# A minibinder on a fibronectin type-III domain, side chain by side chain

The starting design is an 86-residue helical minibinder that rests two helices and a loop against a fibronectin type-III domain-containing protein from Caldanaerobacter subterraneus subsp. tengcongensis. Nobody has measured binding here; every structure and effect comes from a prediction model.

Target: MTVPDEPVGFWVESIPGNDHTLLLTWSETKGAKYYEIYLVSDSTYKFIASTDKLEYYVTNLSPNTKYTFALIAVNELGPSNFVTASSTTDRGGHHHHHH

Starting binder: MSEVQREIQVLAQLALEIGEGPPGIVDPDKFLEKHRRMKELVEKAPDPEKLKEIQKKFLATFFAYNRGKISREEYKKRLEEIANAQ

The binder's loop pairs with a target strand through backbone hydrogen bonds, Gly24 to the target's Phe47 and Val26 to its Tyr45. Helix 2 lays Pro28, Phe31, Leu32 and His35 over the patch around the target's Pro79 and Phe82. Helix 3 runs from the target's Glu76 and Leu77 across to its Tyr34, Glu36 and Tyr38. Each mutant is built on the current lead, meaning the best design so far, and compared with it. All mutations are in the binder.

## The contact faces of helices 2 and 3

With phenylalanine 63 to tyrosine, predicted binding to the target is worse. In helix 3, Phe63 packs against the target's Glu36 and Val74, and tyrosine keeps only Val74. The added hydroxyl may shift the ring in this setting, and a new hydrogen bond from the binder's Gln55 to the target's Leu77 backbone does not make up the difference.

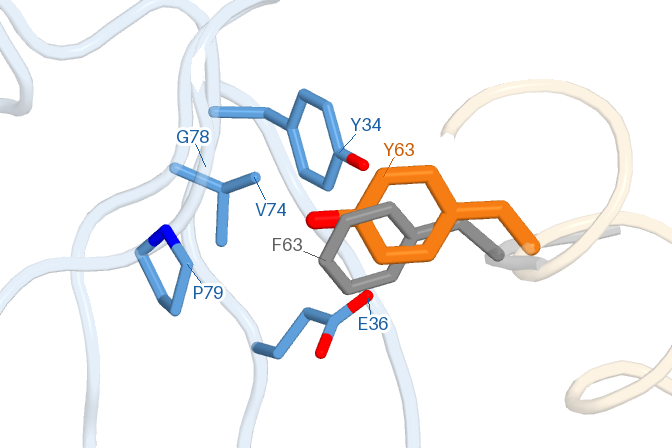
Phenylalanine 63 to tyrosine, with the old side chain gray, the new one orange, and target residues including Glu36 and Val74 blue. Throughout, dashed lines are the polar contacts of just the one model drawn; a bond that most other predictions lack is treated as absent in the text.

The model places proline 28 to aspartate plus lysine 52 to valine far below the current lead. Pro28 in helix 2 had rested on the target's Tyr45 and Phe82, and Lys52 in helix 3 on its Leu77, but the mutant finds no reliable placement. A carboxylate probably suits those aromatic rings poorly, though either mutation could be responsible.

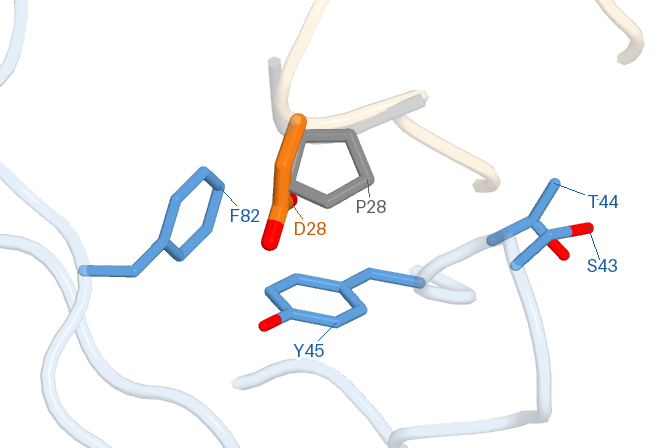
Proline 28 to aspartate, laid onto the earlier pose beside the target's Tyr45 and Phe82.

Modeling suggests that on changing leucine 32 to alanine, the binder loses much of its affinity. Leu32 reaches from helix 2 to the target's Asn81 and Phe82, and with alanine the model cannot dock the binder convincingly. A methyl group is probably too short to cover that surface.

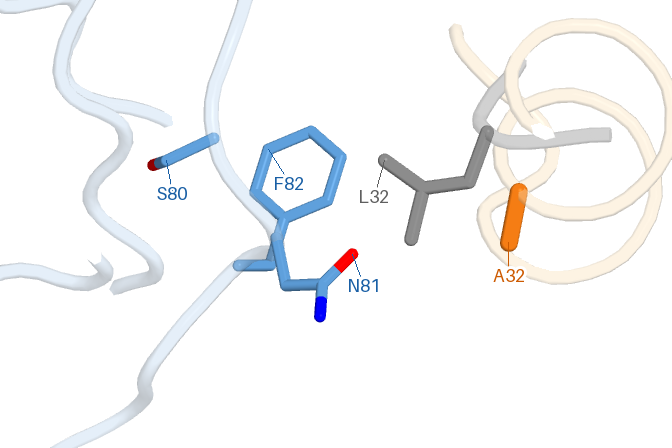
Leucine 32 to alanine near the target's Asn81 and Phe82.

With arginine 67 to glutamine included, the binder is expected to outbind the current lead. Arg67, in helix 3, formed a salt bridge with the target's Glu36, hydrogen-bonded to Tyr34 and leaned on Tyr34 and Phe47. Glutamine hydrogen-bonds to both Tyr34 and Glu36 and still touches Phe47, while the binder's Phe63 picks up the target's Pro79. A shorter, neutral amide seems to fit well enough to outweigh the lost charge pair. This mutant becomes the current lead.

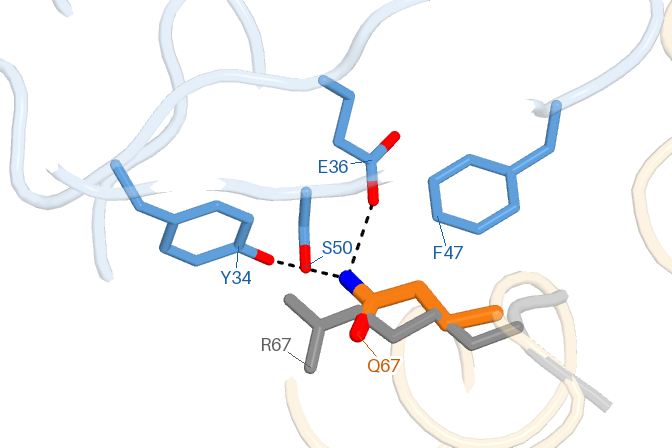
Arginine 67 to glutamine among the target's Tyr34, Glu36 and Phe47.

Under proline 28 to alanine, computed binding is weaker. Alanine still touches the target's Tyr45 and Phe82, but the binder's Ile25 loses the target's Thr44, and Leu32 loses the target's Asn81. Proline's ring may stiffen the start of helix 2 and keep these neighbors in position.

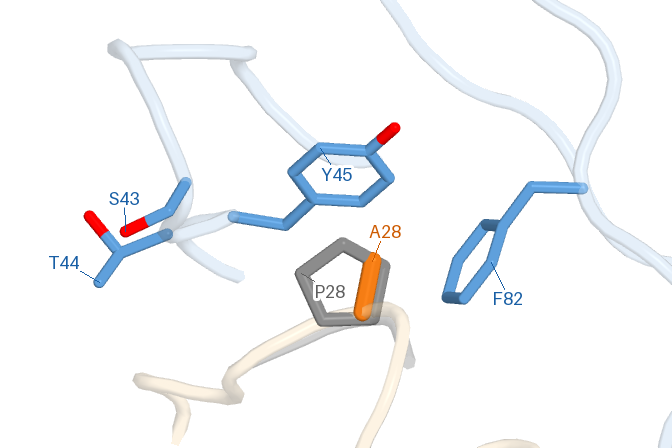
Proline 28 to alanine beside the target's Thr44, Tyr45 and Phe82.

Proline 28 to valine with phenylalanine 31 to asparagine is predicted to rank far below the current lead. No dependable complex emerges. Phe31 had covered the target's Ile72, Pro79 and Phe82, a greasy patch that a small polar amide should fill badly. The proline is gone too, however, so the blame cannot be divided.

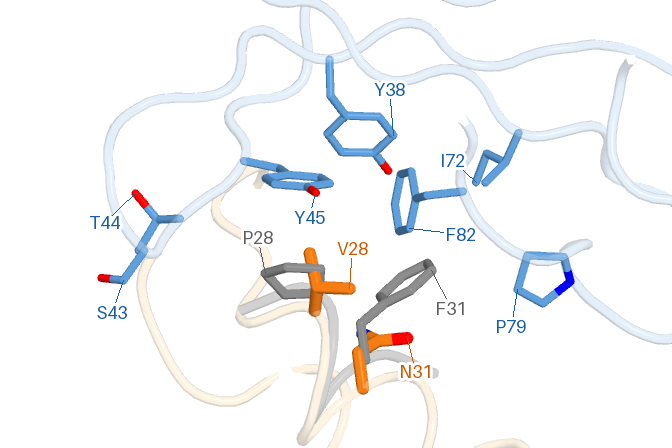
Proline 28 to valine and phenylalanine 31 to asparagine near the target's Tyr45, Ile72, Pro79 and Phe82.

## Along the helices and into the loop

Modeling suggests that with isoleucine 54 to valine, the binder keeps about the same affinity. Neither side chain at this helix 3 position stays in contact with the target, and the fold presumably tolerates losing a methyl group. The current lead keeps isoleucine.

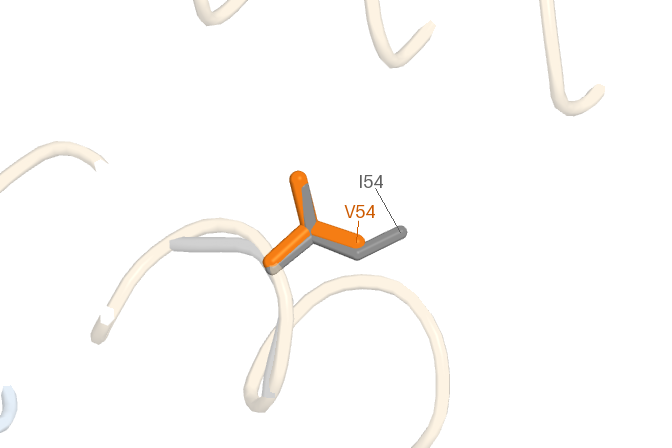
Isoleucine 54 to valine, with no target residue close enough to draw.

Carrying lysine 52 to valine and phenylalanine 63 to serine, the binder is expected to fall far short of the current lead. Valine packs on the target's Leu77, which Lys52 only grazes in the lead, but serine gives up Phe63's hold on the target's Glu36, Val74 and Pro79. The binder's Pro28 and Leu32 also leave the target's Phe82, and Lys56 loses its salt bridge to the target's Glu76, although Gln55 and Asn66 find new contacts. The missing ring is a plausible culprit, but serine is not tested alone.

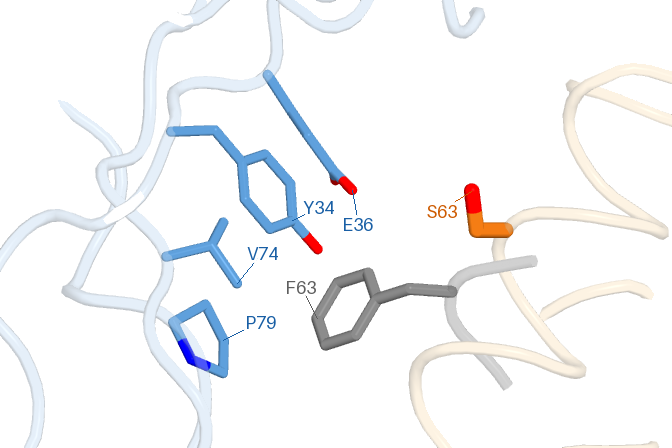
Phenylalanine 63 to serine near the target's Glu36, Val74 and Pro79.

Under glutamate 40 to alanine, predicted binding is essentially unaffected. This helix 2 position makes no lasting target contact before or after, so its charge appears to matter little. The mutation is not kept.

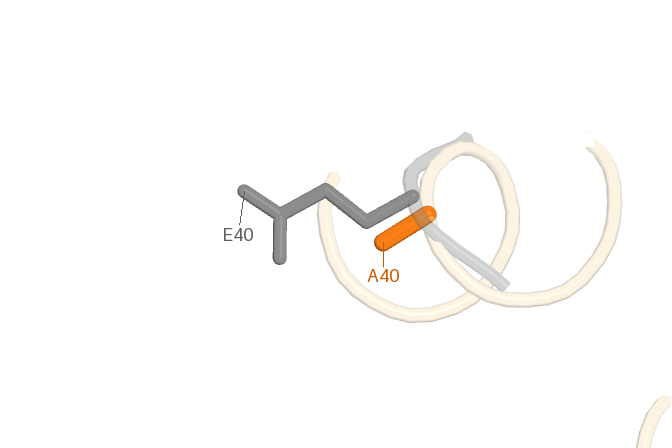
Glutamate 40 to alanine, with no target residue near enough to show.

The model puts glycine 24 to tyrosine plus histidine 35 to tryptophan far below the current lead, and it cannot settle on a binding mode. Gly24 had paired its backbone with the target's Phe47, and His35 in helix 2 had rested on the target's Pro79. Both replacements add bulk, so crowding at either site is possible.

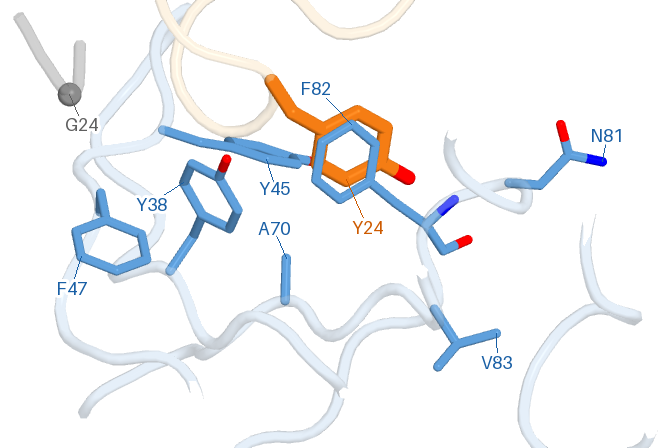
Glycine 24 to tyrosine, laid onto the earlier pose near the target's Tyr38, Tyr45 and Phe47.

Modeling suggests that on changing asparagine 66 to serine, the binder loses a great deal of affinity. Asn66 hydrogen-bonds from helix 3 to the target's Tyr38, whereas serine merely brushes its Phe47. The binder's Leu32 also slips off the target's Asn81. Serine can form hydrogen bonds, but it probably lacks the reach to make this one.

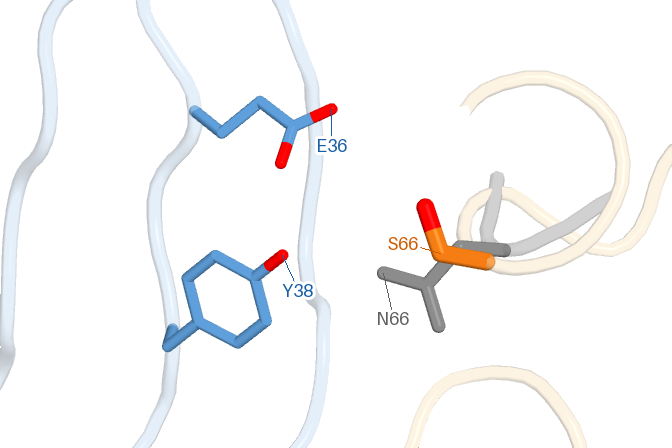
Asparagine 66 to serine beside the target's Glu36 and Tyr38.

With isoleucine 25 to phenylalanine and glutamine 67 to phenylalanine, the binder is predicted to trail the current lead badly. It has no convincing position on the target. Ile25 in the loop had packed on the target's Thr44, and Gln67 had hydrogen-bonded to its Tyr34 and Glu36. Phenylalanine cannot supply those bonds, although the larger loop residue could equally be at fault.

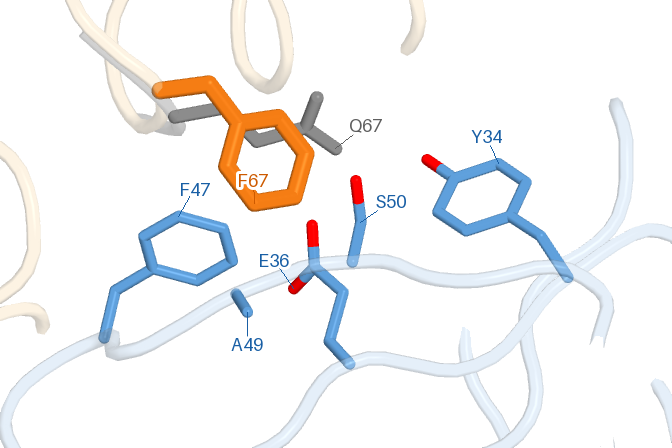
Glutamine 67 to phenylalanine, laid onto the earlier pose by the target's Tyr34, Glu36 and Phe47.

## The surfaces around the target's Phe82, Val74 and Phe47

Under leucine 32 to isoleucine and phenylalanine 63 to valine, computed binding is about unchanged. Isoleucine keeps the target's Phe82 but not Asn81, which fits a need for hydrophobic bulk at 32. Valine only skims the target's Tyr34 and Glu36, and the binder's Gln67 loses both hydrogen bonds. The contacts do not explain why this costs so little, but a ring at 63 is evidently not essential. Neither mutation is carried forward.

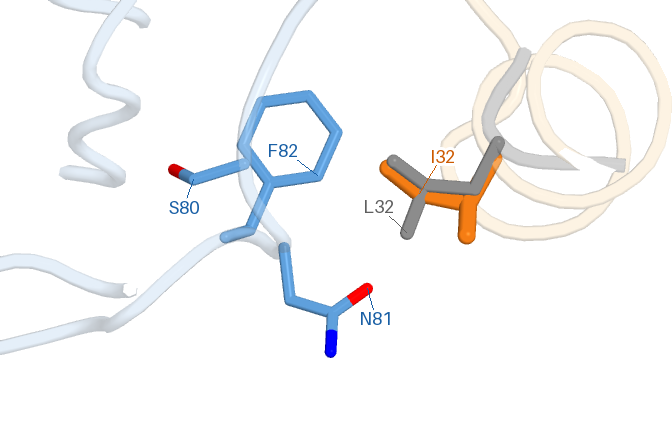
Leucine 32 to isoleucine near the target's Asn81 and Phe82.

Lysine 56 to methionine with phenylalanine 63 to glutamine ranks far below the current lead in the predictions, with no trustworthy docking. Lys56 in helix 3 had packed on the target's Glu76 and Leu77 and formed a salt bridge with Glu76. Methionine removes that charge while glutamine puts a polar group by the target's Val74 and Pro79, and either could hurt.

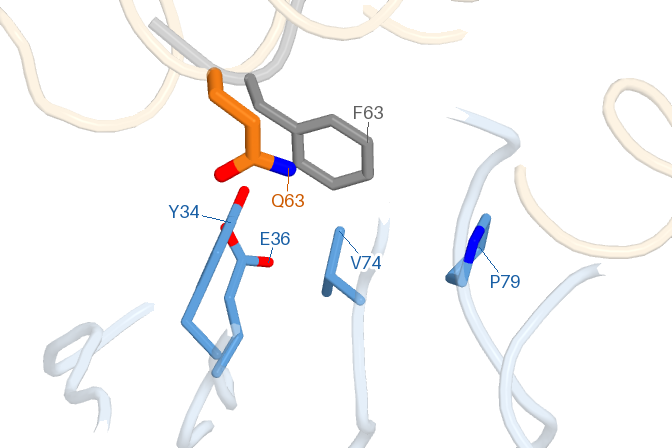
Phenylalanine 63 to glutamine, laid onto the earlier pose near the target's Glu36, Val74 and Pro79.

Modeling suggests that with glycine 24 to glutamate and histidine 35 to leucine, the binder loses affinity sharply. Its placement becomes uncertain, so neither Gly24's bond to the target's Phe47 nor His35's packing on the target's Pro79 can be followed. The loop may need glycine's flexibility, or the proline may favor histidine's flat ring; this pair cannot tell us which.

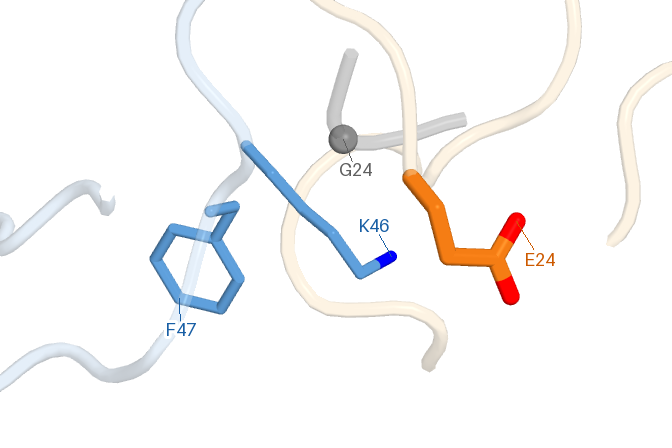
Glycine 24 to glutamate, laid onto the earlier pose beside the target's Lys46 and Phe47.

With isoleucine 18 to methionine and phenylalanine 63 to tyrosine included, the binder is expected to outbind the current lead. Position 18, in helix 1, has no sustained target contact either way. Tyr63 packs on the target's Glu36 and Val74 but gives up Pro79, and the binder's Leu32 loses the target's Asn81, so the contacts offer no clear reason for the gain. Tyrosine alone was predicted to hurt when the binder had Arg67. Gln67 may accommodate it better, or Met18 may adjust the fold. Both mutations join the current lead.

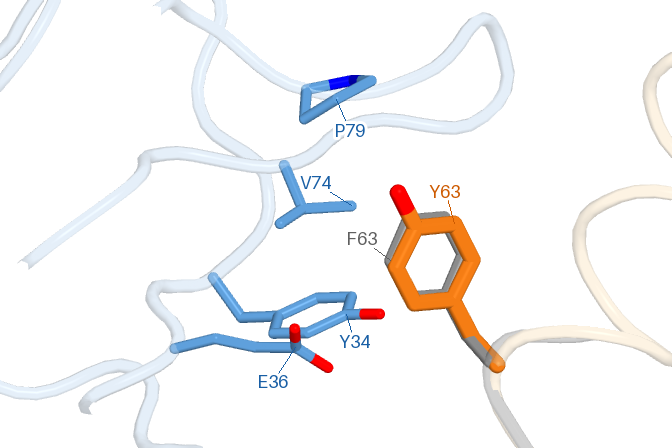
Phenylalanine 63 to tyrosine near the target's Tyr34, Glu36, Val74 and Pro79.

## The strand pairing and the target's Tyr38

Under glycine 24 to leucine and lysine 52 to histidine, predicted binding is worse. Leucine preserves the backbone bond to the target's Phe47 and adds packing against it, so the pairing does not strictly require glycine. Histidine touches the target's Leu77 as lysine did. The binder's Val26 gains packing on the target's Tyr45, while Lys56 loses the target's Leu77. These trades do not clearly account for the decline.

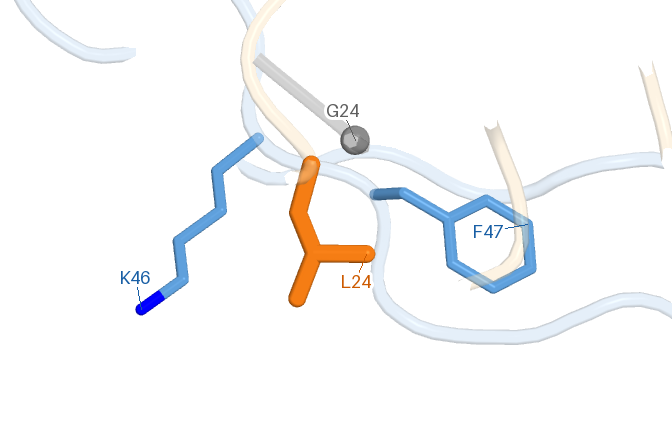
Glycine 24 to leucine beside the target's Lys46 and Phe47.

The model places valine 26 to phenylalanine far below the current lead. Val26 packs on the target's Tyr38 while its backbone bonds to Tyr45, and with phenylalanine no credible complex forms. The ring is probably too large for this space and may pry the loop off the strand.

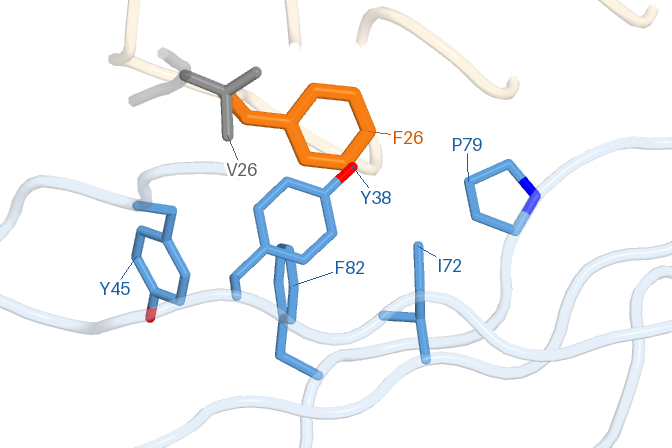
Valine 26 to phenylalanine among the target's Tyr38, Tyr45, Ile72 and Phe82.

Modeling suggests that on changing asparagine 66 to tyrosine, the binder loses much of its affinity. The hydrogen bond to the target's Tyr38 disappears and the binder docks differently. Tyr66 now touches the target's Pro16, Asp90 and His95, the last in its histidine tag, and hydrogen-bonds to Asp90 and the Gly17 backbone. With serine apparently too short and tyrosine likely too bulky, the original site seems to suit asparagine's size.

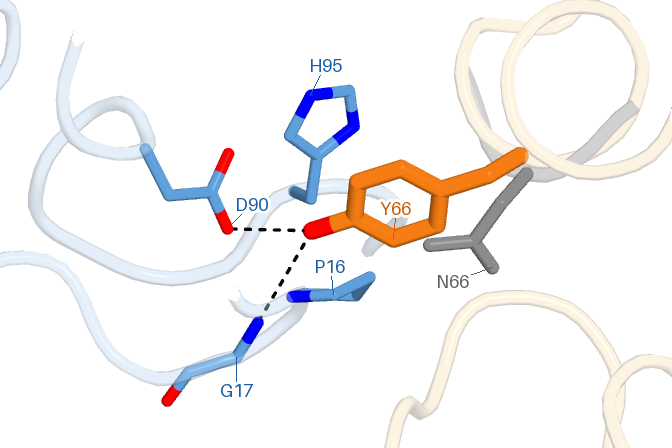
Asparagine 66 to tyrosine, with the old binder laid onto the new pose near the target's Pro16, Gly17, Asp90 and His95.

## What this target wants from a binder

The best design carries isoleucine 18 to methionine, phenylalanine 63 to tyrosine and arginine 67 to glutamine. It is predicted to bind far better than the starting design, and the model is confident of its interface.

Final binder: MSEVQREIQVLAQLALEMGEGPPGIVDPDKFLEKHRRMKELVEKAPDPEKLKEIQKKFLATFYAYNQGKISREEYKKRLEEIANAQ

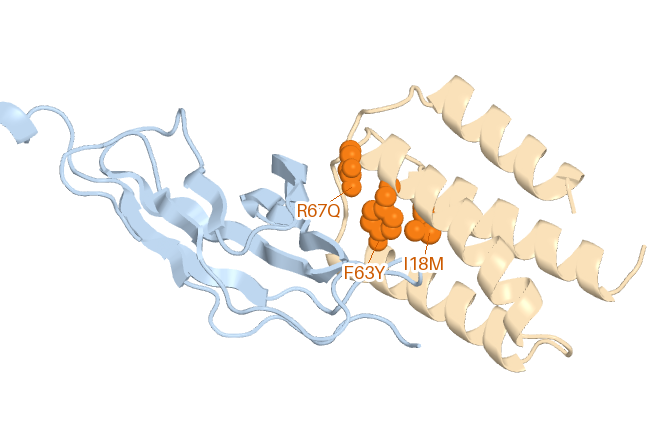
The whole final complex, with the target pale blue, the binder pale orange, and side chains that differ from the start as orange spheres.

In the binder's loop, the predictions favor backbone pairing with the target's Tyr45 and Phe47, and a compact valine at 26. Glycine is the safest choice at 24, though it is only replaced in double mutants. On helix 2, they favor proline at 28 and a leucine-sized hydrophobic side chain at 32 against the target's Phe82. Phe31 and His35 cover the target's Pro79 and are best retained, although neither is tested alone.

On helix 3, the binder's Lys52, Lys56 and Leu59 lie against the target's Leu77. Position 63 prefers something largely hydrophobic near the target's Val74, with the choice depending on the rest of the binder. The favored residues at 66 and 67 are amides: asparagine for the target's Tyr38, and glutamine for its Tyr34 and Glu36.

The predictions argue against shrinking 28 or 32 to alanine, putting a ring at 26, or resizing 66. Serine or glutamine at 63 also looks risky, on evidence from double mutants only. The modest changes at 40 and 54, away from the interface, make little computed difference.